# Replacements in a nanobody designed against a DUF1344 domain

The target is a DUF1344 domain-containing protein from Cyanophyceae.

Target sequence: MKLKGVVKHVVMGTGAWTLETENGKIYELHESTPSEVLQQDQVVTLEGKIREDVMTLAAMGPVFEVESFTLGTRS

Starting nanobody, numbered sequentially along the chain: QVQLVESGGGLVQAGGSLRLSCAASGITVSNYAMAWYRQDPGKQRALVARILVFGYTIYDDSVKGRFTISRDNAKNTVHLQMNSLKPEDTAVYYCNAISPYGDDEYWGQGTQVTVSS

Computed backbone of the complex, before any changes:
């Protein structure tokens, strides 16, 4: 599935990298996420899948595993 | 009970400005993705602007540079500042709230904006 949004590091509990999508939903980014994506306020388009079988410490929402990405520009 | 109440619509001449307000009750606006949609006669509602939970804003291309969405957490309100208005901006404008983690979605009743030439 394809998600477009903004990458945020959220310091709730132990902290987590998240994607807040343009439709208003929030996903936690899987630990395998490429480091190029892990930038505060980075606009991205991600392709990948939801990992409902993954538990995380932050519990910020469904975990999204990134398979490919495109970096955008901030507006 | 969740309620979104729009205000600030009306009749304005082209080139003028309006400020729409959305007063929320039953939710805290800082915990929701808040948006303004518009509806033209015979068309589906279309996104005009959204402000995400973490503050990032999204605009339809036709309104970029003219409209600004903002959130006032102390008053639990969301605003749409509409500048340089055009006749094409004439529509009913709706406030929308989406839960970022669940399936909750709320709509206001709408406010009419009419821009005369």
């Amino acid at each position: 599935m394809k998600l477009k949004g903004v990458v945020k590091h959220v310091v709730m509990g132990t902290g987590a990298w998240t994607l807040e999508t343009e439709n208003g939903k929030i996903y936690e980014l899987h630990e395998s996420t490429p480091s190029e994506v892990l930038q505060q306020d980075q606009v991205v388009t991600l392709e990948g899948k939801i990992r409902e079988d993954v538990m995380t410490l932050a519990a910020m929402g469904p975990v999204f595993e990134v398979e490919s990405f495109t970096l955008g520009t901030r507006s | 009970q969740v309620q979104l109440v729009e205000s600030g619509g009306g009749l304005v001449q082209a080139g003028g400005s309006l400020r729409l307000s959305c007063a929320a009750s039953g939710i805290t606006v800082s915990n929701y993705a808040m948006a303004w949609y518009r509806q033209d006669p015979g068309k589906q509602r279309a996104l005009v602007a959204r402000i995400l939970v973490f503050g990032y804003t999204i605009y339809d291309d036709s309104v970029k540079g003219r409209f600004t969405i903002s959130r006032d957490n102390a008053k639990n309100t969301v605003h749409l500042q509409m500048n340089s208005l055009k006749p094409e901006d004439t529509a009913v404008y709706y406030c929308n709230a989406i839960s970022p983690y669940g399936d909750d979605e709320y709509w206001g009743q709408g406010t009419q904006v009419t821009v005369s030439s």

All structures and binding effects described here come from computational prediction, not from laboratory measurement.

## Round 1: Tyr101→Asn

What does Tyr101→Asn in the nanobody's CDR3 do to binding?

Prediction: Affinity is lower than for the starting design, which remains the template, the best design so far. The tyrosine rests against the target's Ile26, Met60 and Gly61. Asparagine offers less surface, but the variant cannot be placed reliably, so the cause is uncertain.

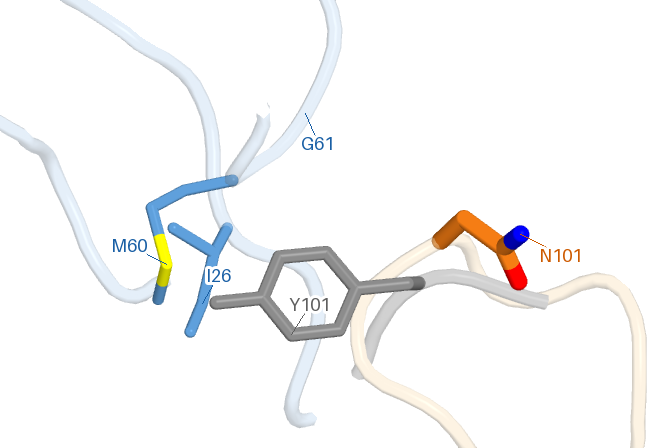
Tyr101→Asn beside target Ile26, Met60 and Gly61, with the old side chain gray, the new one orange and target residues blue. The close-ups each come from a single predicted structure, whose polar contacts are dashed; only those that persist from model to model count as bonds in the text.

## Round 2: Tyr56→Phe and Thr57→Ile

How does CDR2 respond to Tyr56→Phe with Thr57→Ile?

Prediction: The pair is neutral and is not kept. Tyr56 touches the target's Val6 and Val43, while phenylalanine reaches only Val6. Neither residue at binder position 57 makes a lasting contact. The tyrosine hydroxyl appears dispensable.

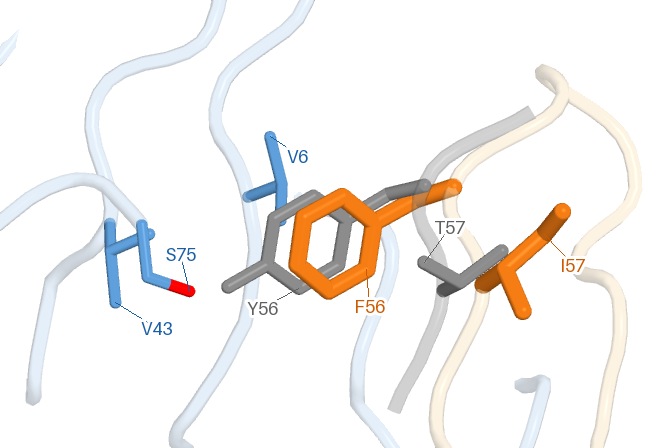
Tyr56→Phe and Thr57→Ile with target Val6, Val43 and Ser75.

## Round 3: Pro100→Ile and Tyr101→Trp

What follows from combining Pro100→Ile and Tyr101→Trp in CDR3?

Prediction: Affinity is much lower, and the template stands. Pro100 lies against the target's Ile26 and shares a backbone hydrogen bond with it, next to the Tyr101 contacts. Losing proline's rigidity or adding tryptophan's bulk could disturb this arrangement, but the variant's position is unresolved.

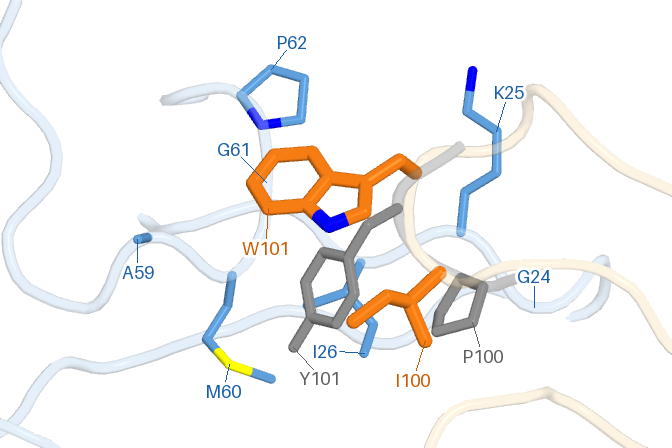
Pro100→Ile and Tyr101→Trp near target Lys25, Ile26, Met60 and Gly61.

## Round 4: Phe54→Tyr and Tyr101→Arg

How does the nanobody fare with Phe54→Tyr in CDR2 and Tyr101→Arg in CDR3?

Prediction: Together they weaken binding and are dropped. Phe54 nestles among the target's Lys8, Val10, Glu20 and Ile26. The pair brings a hydroxyl to that patch and a positive charge to the binder position facing target Met60. No dependable complex emerges to show which matters.

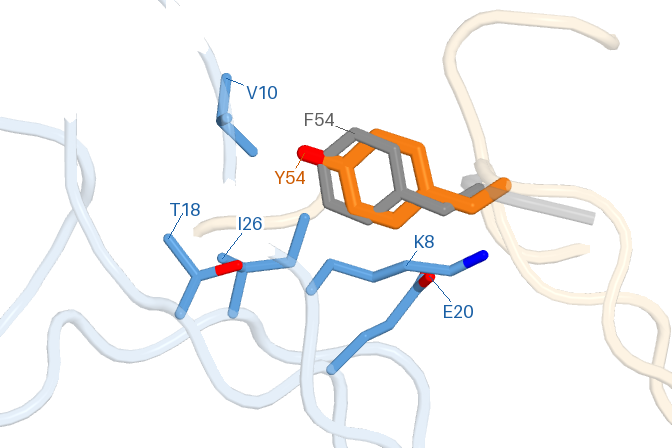
Phe54→Tyr among target Lys8, Val10, Thr18, Glu20 and Ile26.

## Round 5: Val53→Leu and Tyr101→Leu

What is the effect of Val53→Leu in CDR2 with Tyr101→Leu in CDR3?

Prediction: The combination is deleterious, leaving the template unchanged. Val53 hydrogen-bonds to the target's Glu20 through its backbone, as leucine could in principle. Both new side chains are hydrophobic, yet the model finds no convincing fit, and their effects cannot be separated.

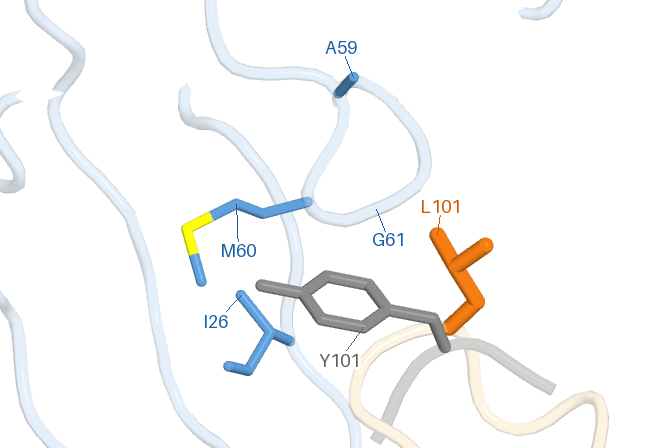
Tyr101→Leu beside target Ile26, Ala59, Met60 and Gly61.

## Round 6: Phe54→Met

What does Phe54→Met in CDR2 do on its own?

Prediction: Affinity falls, so phenylalanine stays. The variant's placement is uncertain. A flexible methionine probably covers the target's Val10, Ile26 and the hydrocarbon stems of Lys8 and Glu20 less well than a flat, rigid ring.

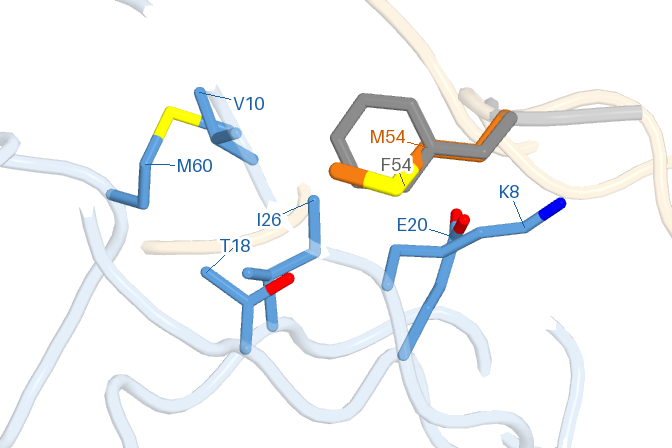
Phe54→Met among target Lys8, Val10, Glu20, Ile26 and Met60.

## Round 7: Val53→Phe

How does Val53→Phe in CDR2 affect binding?

Prediction: Affinity is essentially unchanged, and valine is retained. Phenylalanine preserves the backbone hydrogen bond to the target's Glu20 and adds contact with Ile26. There seems to be room for a ring, but no clear reward.

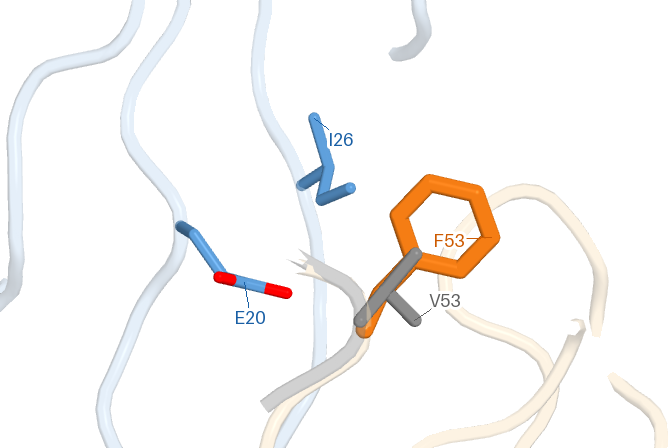
Val53→Phe with target Glu20 and Ile26.

## Round 8: Tyr56→Asp

What happens with Tyr56→Asp in CDR2?

Prediction: Binding is greatly strengthened, and this variant becomes the template. Aspartate gives up the contacts with the target's Val6 and Val43 and forms a salt bridge with Lys8. That attraction apparently outweighs any repulsion from the target's nearby Glu20 and Asp41. Since phenylalanine brought no gain in round 2, charge looks more useful here than an aromatic surface.

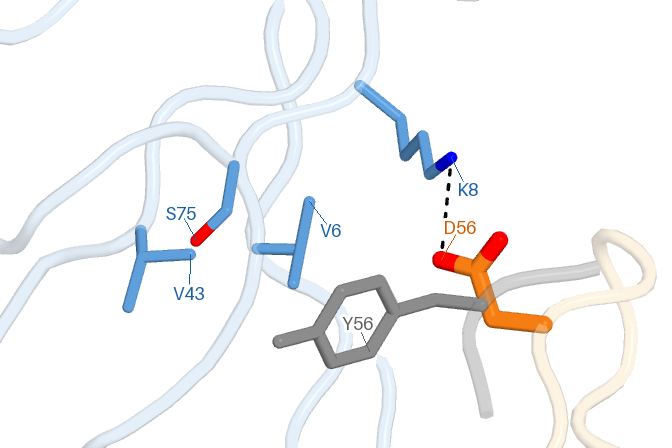
Tyr56→Asp with target Val6, Lys8, Val43 and Ser75.

## Round 9: Gly102→Thr

What does Gly102→Thr in CDR3 do to the template?

Prediction: Affinity is higher, and Thr102 joins Asp56 in the template. Both glycine and threonine hydrogen-bond to the target's Lys25 through the backbone, so the contacts do not explain the gain. Threonine may restrict the loop to a shape suited to binding.

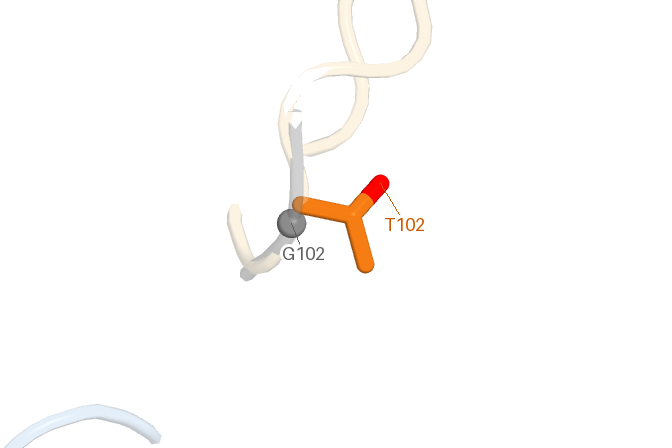
Close-up of Gly102→Thr, with no target residue near enough to be drawn.

## Round 10: Phe54→Leu and Asp103→Gly

What comes of Phe54→Leu in CDR2 with Asp103→Gly in CDR3?

Prediction: The pair is strongly deleterious and is discarded. Asp103 only grazes the target's Lys25, whereas Phe54 fills the patch around Val10 and Ile26. Losing the ring is a plausible cause, given round 6, but glycine could also loosen CDR3. The modelled complex is too uncertain to decide.

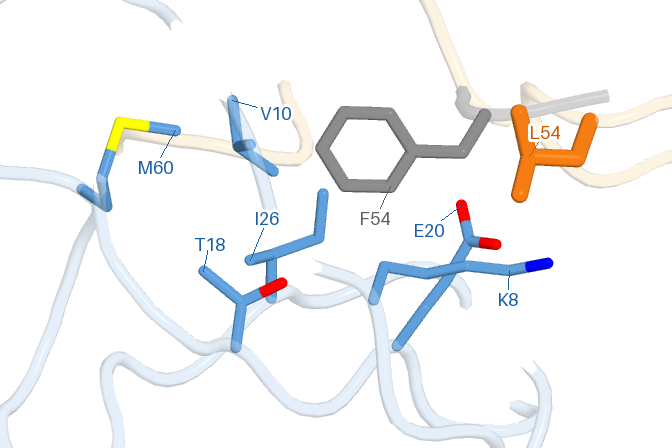
Phe54→Leu among target Lys8, Val10, Glu20, Ile26 and Met60.

## Round 11: Leu52→Phe

How does the design respond to Leu52→Phe in CDR2?

Prediction: Affinity drops sharply, so leucine stays. Leucine touches the target's Glu20, and phenylalanine extends this to Glu22 and Gly24, while binder Ile98 gains contact with target Lys25. However, binder Val53 and Phe54 lose their backbone hydrogen bonds to Glu20, and Val53 loses a contact it now has with target Ile26. The ring probably wedges CDR2 away from the target strand.

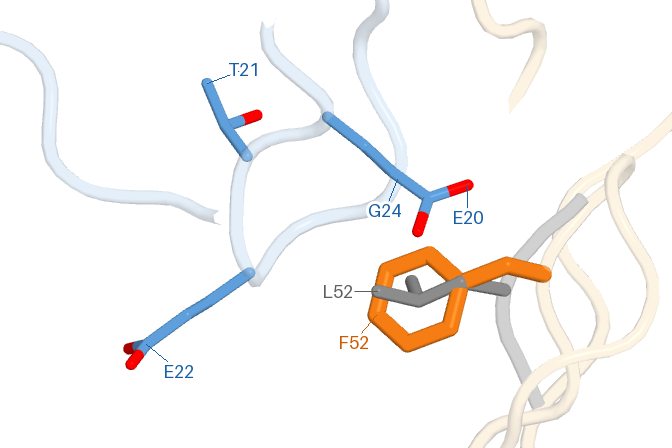
Leu52→Phe against target Glu20, Thr21, Glu22 and Gly24.

## Round 12: Ser99→Ala

What is the consequence of Ser99→Ala in CDR3?

Prediction: The replacement is neutral and is not adopted. The hydrogen bond to the target's Lys25 uses the binder's backbone and survives without the hydroxyl. Binder Ile98 also comes into contact with that lysine, with no evident benefit.

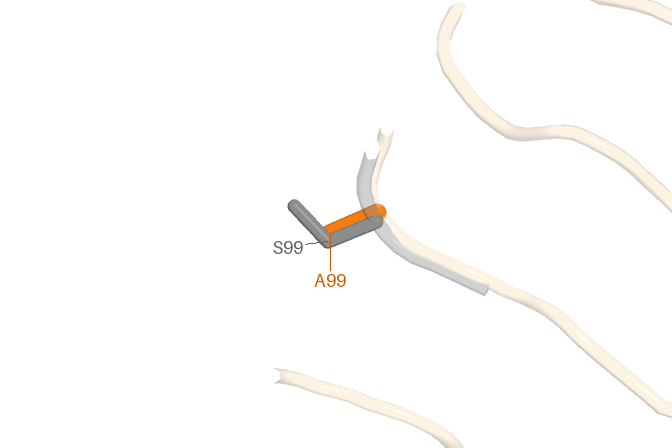
Close-up of Ser99→Ala, with no target residue within drawing range.

## Round 13: Arg50→Tyr and Val53→Tyr

What do Arg50→Tyr and Val53→Tyr do together in CDR2?

Prediction: They weaken binding markedly, and neither is kept. Arg50 hydrogen-bonds to the backbone of the target's Glu22, while Val53 meets Glu20 and Ile26. The tolerance of a ring at binder position 53 in round 7 casts some suspicion on losing the long, positive arginine. Without a trustworthy structure or single replacements, that remains a guess.

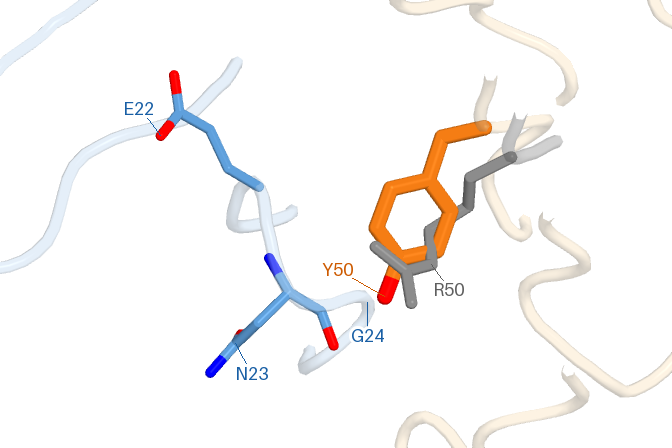
Arg50→Tyr beside target Glu22, Asn23 and Gly24.

## Round 14: Tyr101→Asp

How does Tyr101→Asp in CDR3 compare with the template?

Prediction: Affinity is about the same, and the template is unchanged. Aspartate keeps contact with the target's Met60 but not Ile26 or Gly61. Meanwhile, binder Leu52 reaches target Glu22 and binder Phe54 reaches Met60, perhaps compensating. This template evidently does not require a ring at position 101.

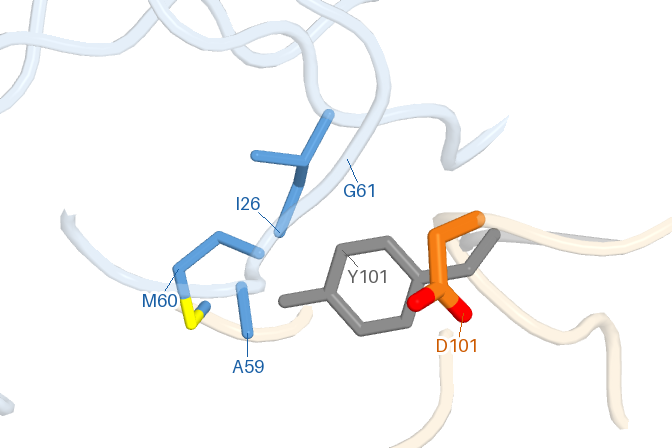
Tyr101→Asp beside target Ile26, Ala59, Met60 and Gly61.

## Round 15: Leu52→Ser and Ser99→Ala

What results from Leu52→Ser in CDR2 with Ser99→Ala in CDR3?

Prediction: Affinity is far lower, and the pair is set aside. No reliable binding arrangement is found. Ser99→Ala alone is neutral on this template, which points to Leu52→Ser. Serine is probably too small and polar to cover the stem of the target's Glu20. With round 11, this suggests that position 52 needs something near leucine's size.

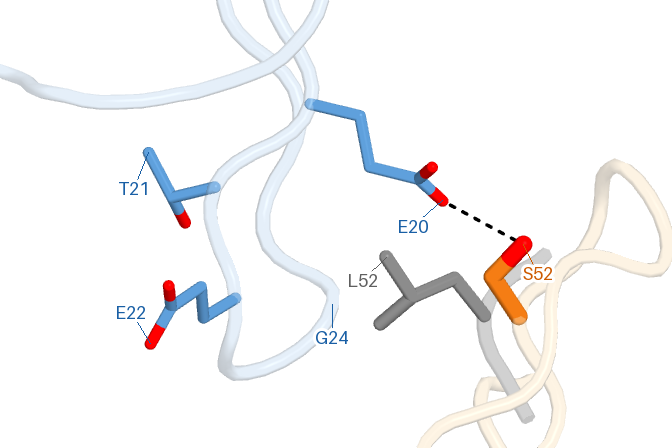
Leu52→Ser against target Glu20, Thr21, Glu22 and Gly24.

## Round 16: Ile58→Tyr and Tyr101→Asn

What is the effect of Ile58→Tyr in CDR2 with Tyr101→Asn in CDR3?

Prediction: The pair is beneficial, and both replacements enter the template. Tyr58 keeps isoleucine's contact with the target's Glu22 and also reaches Arg74, whose side chain suits an aromatic neighbor. Asn101 gives up target Ile26 and Gly61 but touches Met60 and hydrogen-bonds to its backbone. Binder Thr57 gains a backbone hydrogen bond to Arg74 and Leu52 meets Glu22, while Arg50 loses its bond to the Glu22 backbone.

Neither replacement can take sole credit. Tyr101→Asn lowered predicted affinity in round 1, without Asp56, Thr102 or Tyr58, so its effect may depend on the rest of the binder.

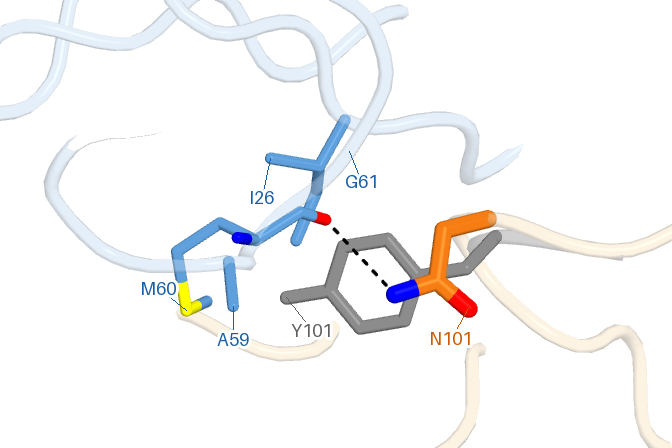
Tyr101→Asn beside target Ile26, Ala59, Met60 and Gly61.

## Round 17: Ser99→Thr

What does Ser99→Thr in CDR3 do to binding?

Prediction: It weakens binding substantially, and serine is retained. The backbone hydrogen bond to the target's Lys25 persists, but binder Asn101 no longer rests against target Met60. Since alanine was tolerated earlier, threonine's branch may crowd and shift the loop.

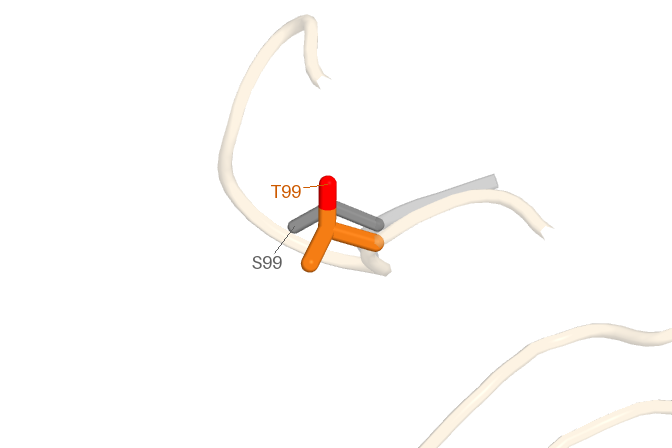
Close-up of Ser99→Thr, with no target residue close enough to appear.

## Round 18: Ala33→Asp and Phe54→Leu

How does the nanobody fare with Ala33→Asp in CDR1 and Phe54→Leu in CDR2?

Prediction: Affinity is much lower, and the template holds. Ala33 sits against the target's Gly24, where a larger, charged side chain may fit poorly. Leucine again removes the Phe54 ring, which now also touches target Met60. The variant cannot be positioned with confidence, and either replacement could be responsible.

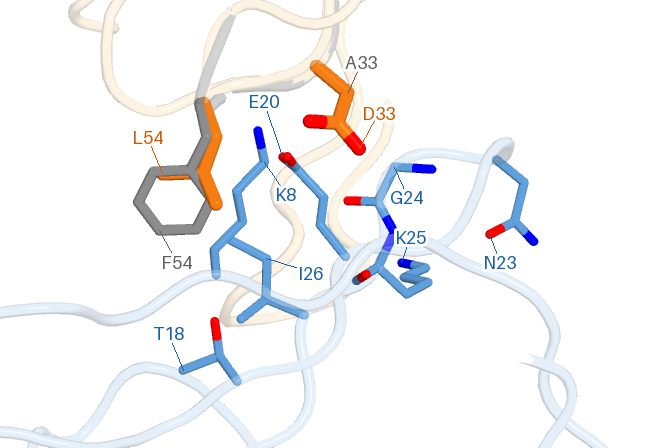
Ala33→Asp and Phe54→Leu, overlaid on the earlier design's pose, with target Lys8, Glu20, Gly24 and Ile26.

## The resulting design

The best design overall comes from round 16 and carries Tyr56→Asp, Ile58→Tyr, Tyr101→Asn and Gly102→Thr. Its predicted affinity is much higher than that of the starting nanobody, and its interface is modelled with confidence.

Final sequence: QVQLVESGGGLVQAGGSLRLSCAASGITVSNYAMAWYRQDPGKQRALVARILVFGDTYYDDSVKGRFTISRDNAKNTVHLQMNSLKPEDTAVYYCNAISPNTDDEYWGQGTQVTVSS

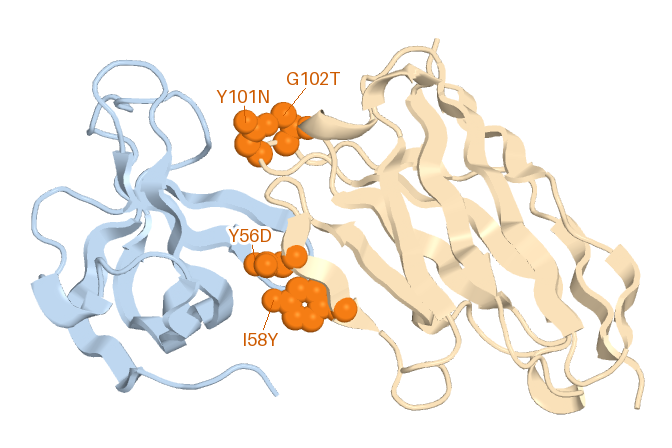
The whole final complex, with the target pale blue, the binder pale orange and side chains that differ from the start as orange spheres.

## What this target wants from a binder

The predictions favor a binder that holds two target strand segments through its backbone. Binder positions 53 and 54 bond to target Glu20, while positions 99, 100 and 102 bond to target Lys25 and Ile26. Among the binder's side chains, they favor phenylalanine at 54 over target Val10 and Ile26, and a medium-sized hydrophobic leucine at 52. They also favor aspartate at 56, which forms salt bridges with target Lys8 and Arg74 in the final model.

In CDR3, the preference is for a small, unbranched residue at 99 and threonine over glycine at 102. Tyr58 and Asn101 are favored as a pair, reaching target Arg74 and Met60 respectively. Ala33, Arg50 and Pro100 are reasonable to keep, although each was replaced only alongside another residue.

The predictions argue against replacing Phe54, making position 52 much larger or smaller, or adding a branch at 99. Above all, they disfavor gaining side-chain contact at the expense of the backbone hydrogen bonds.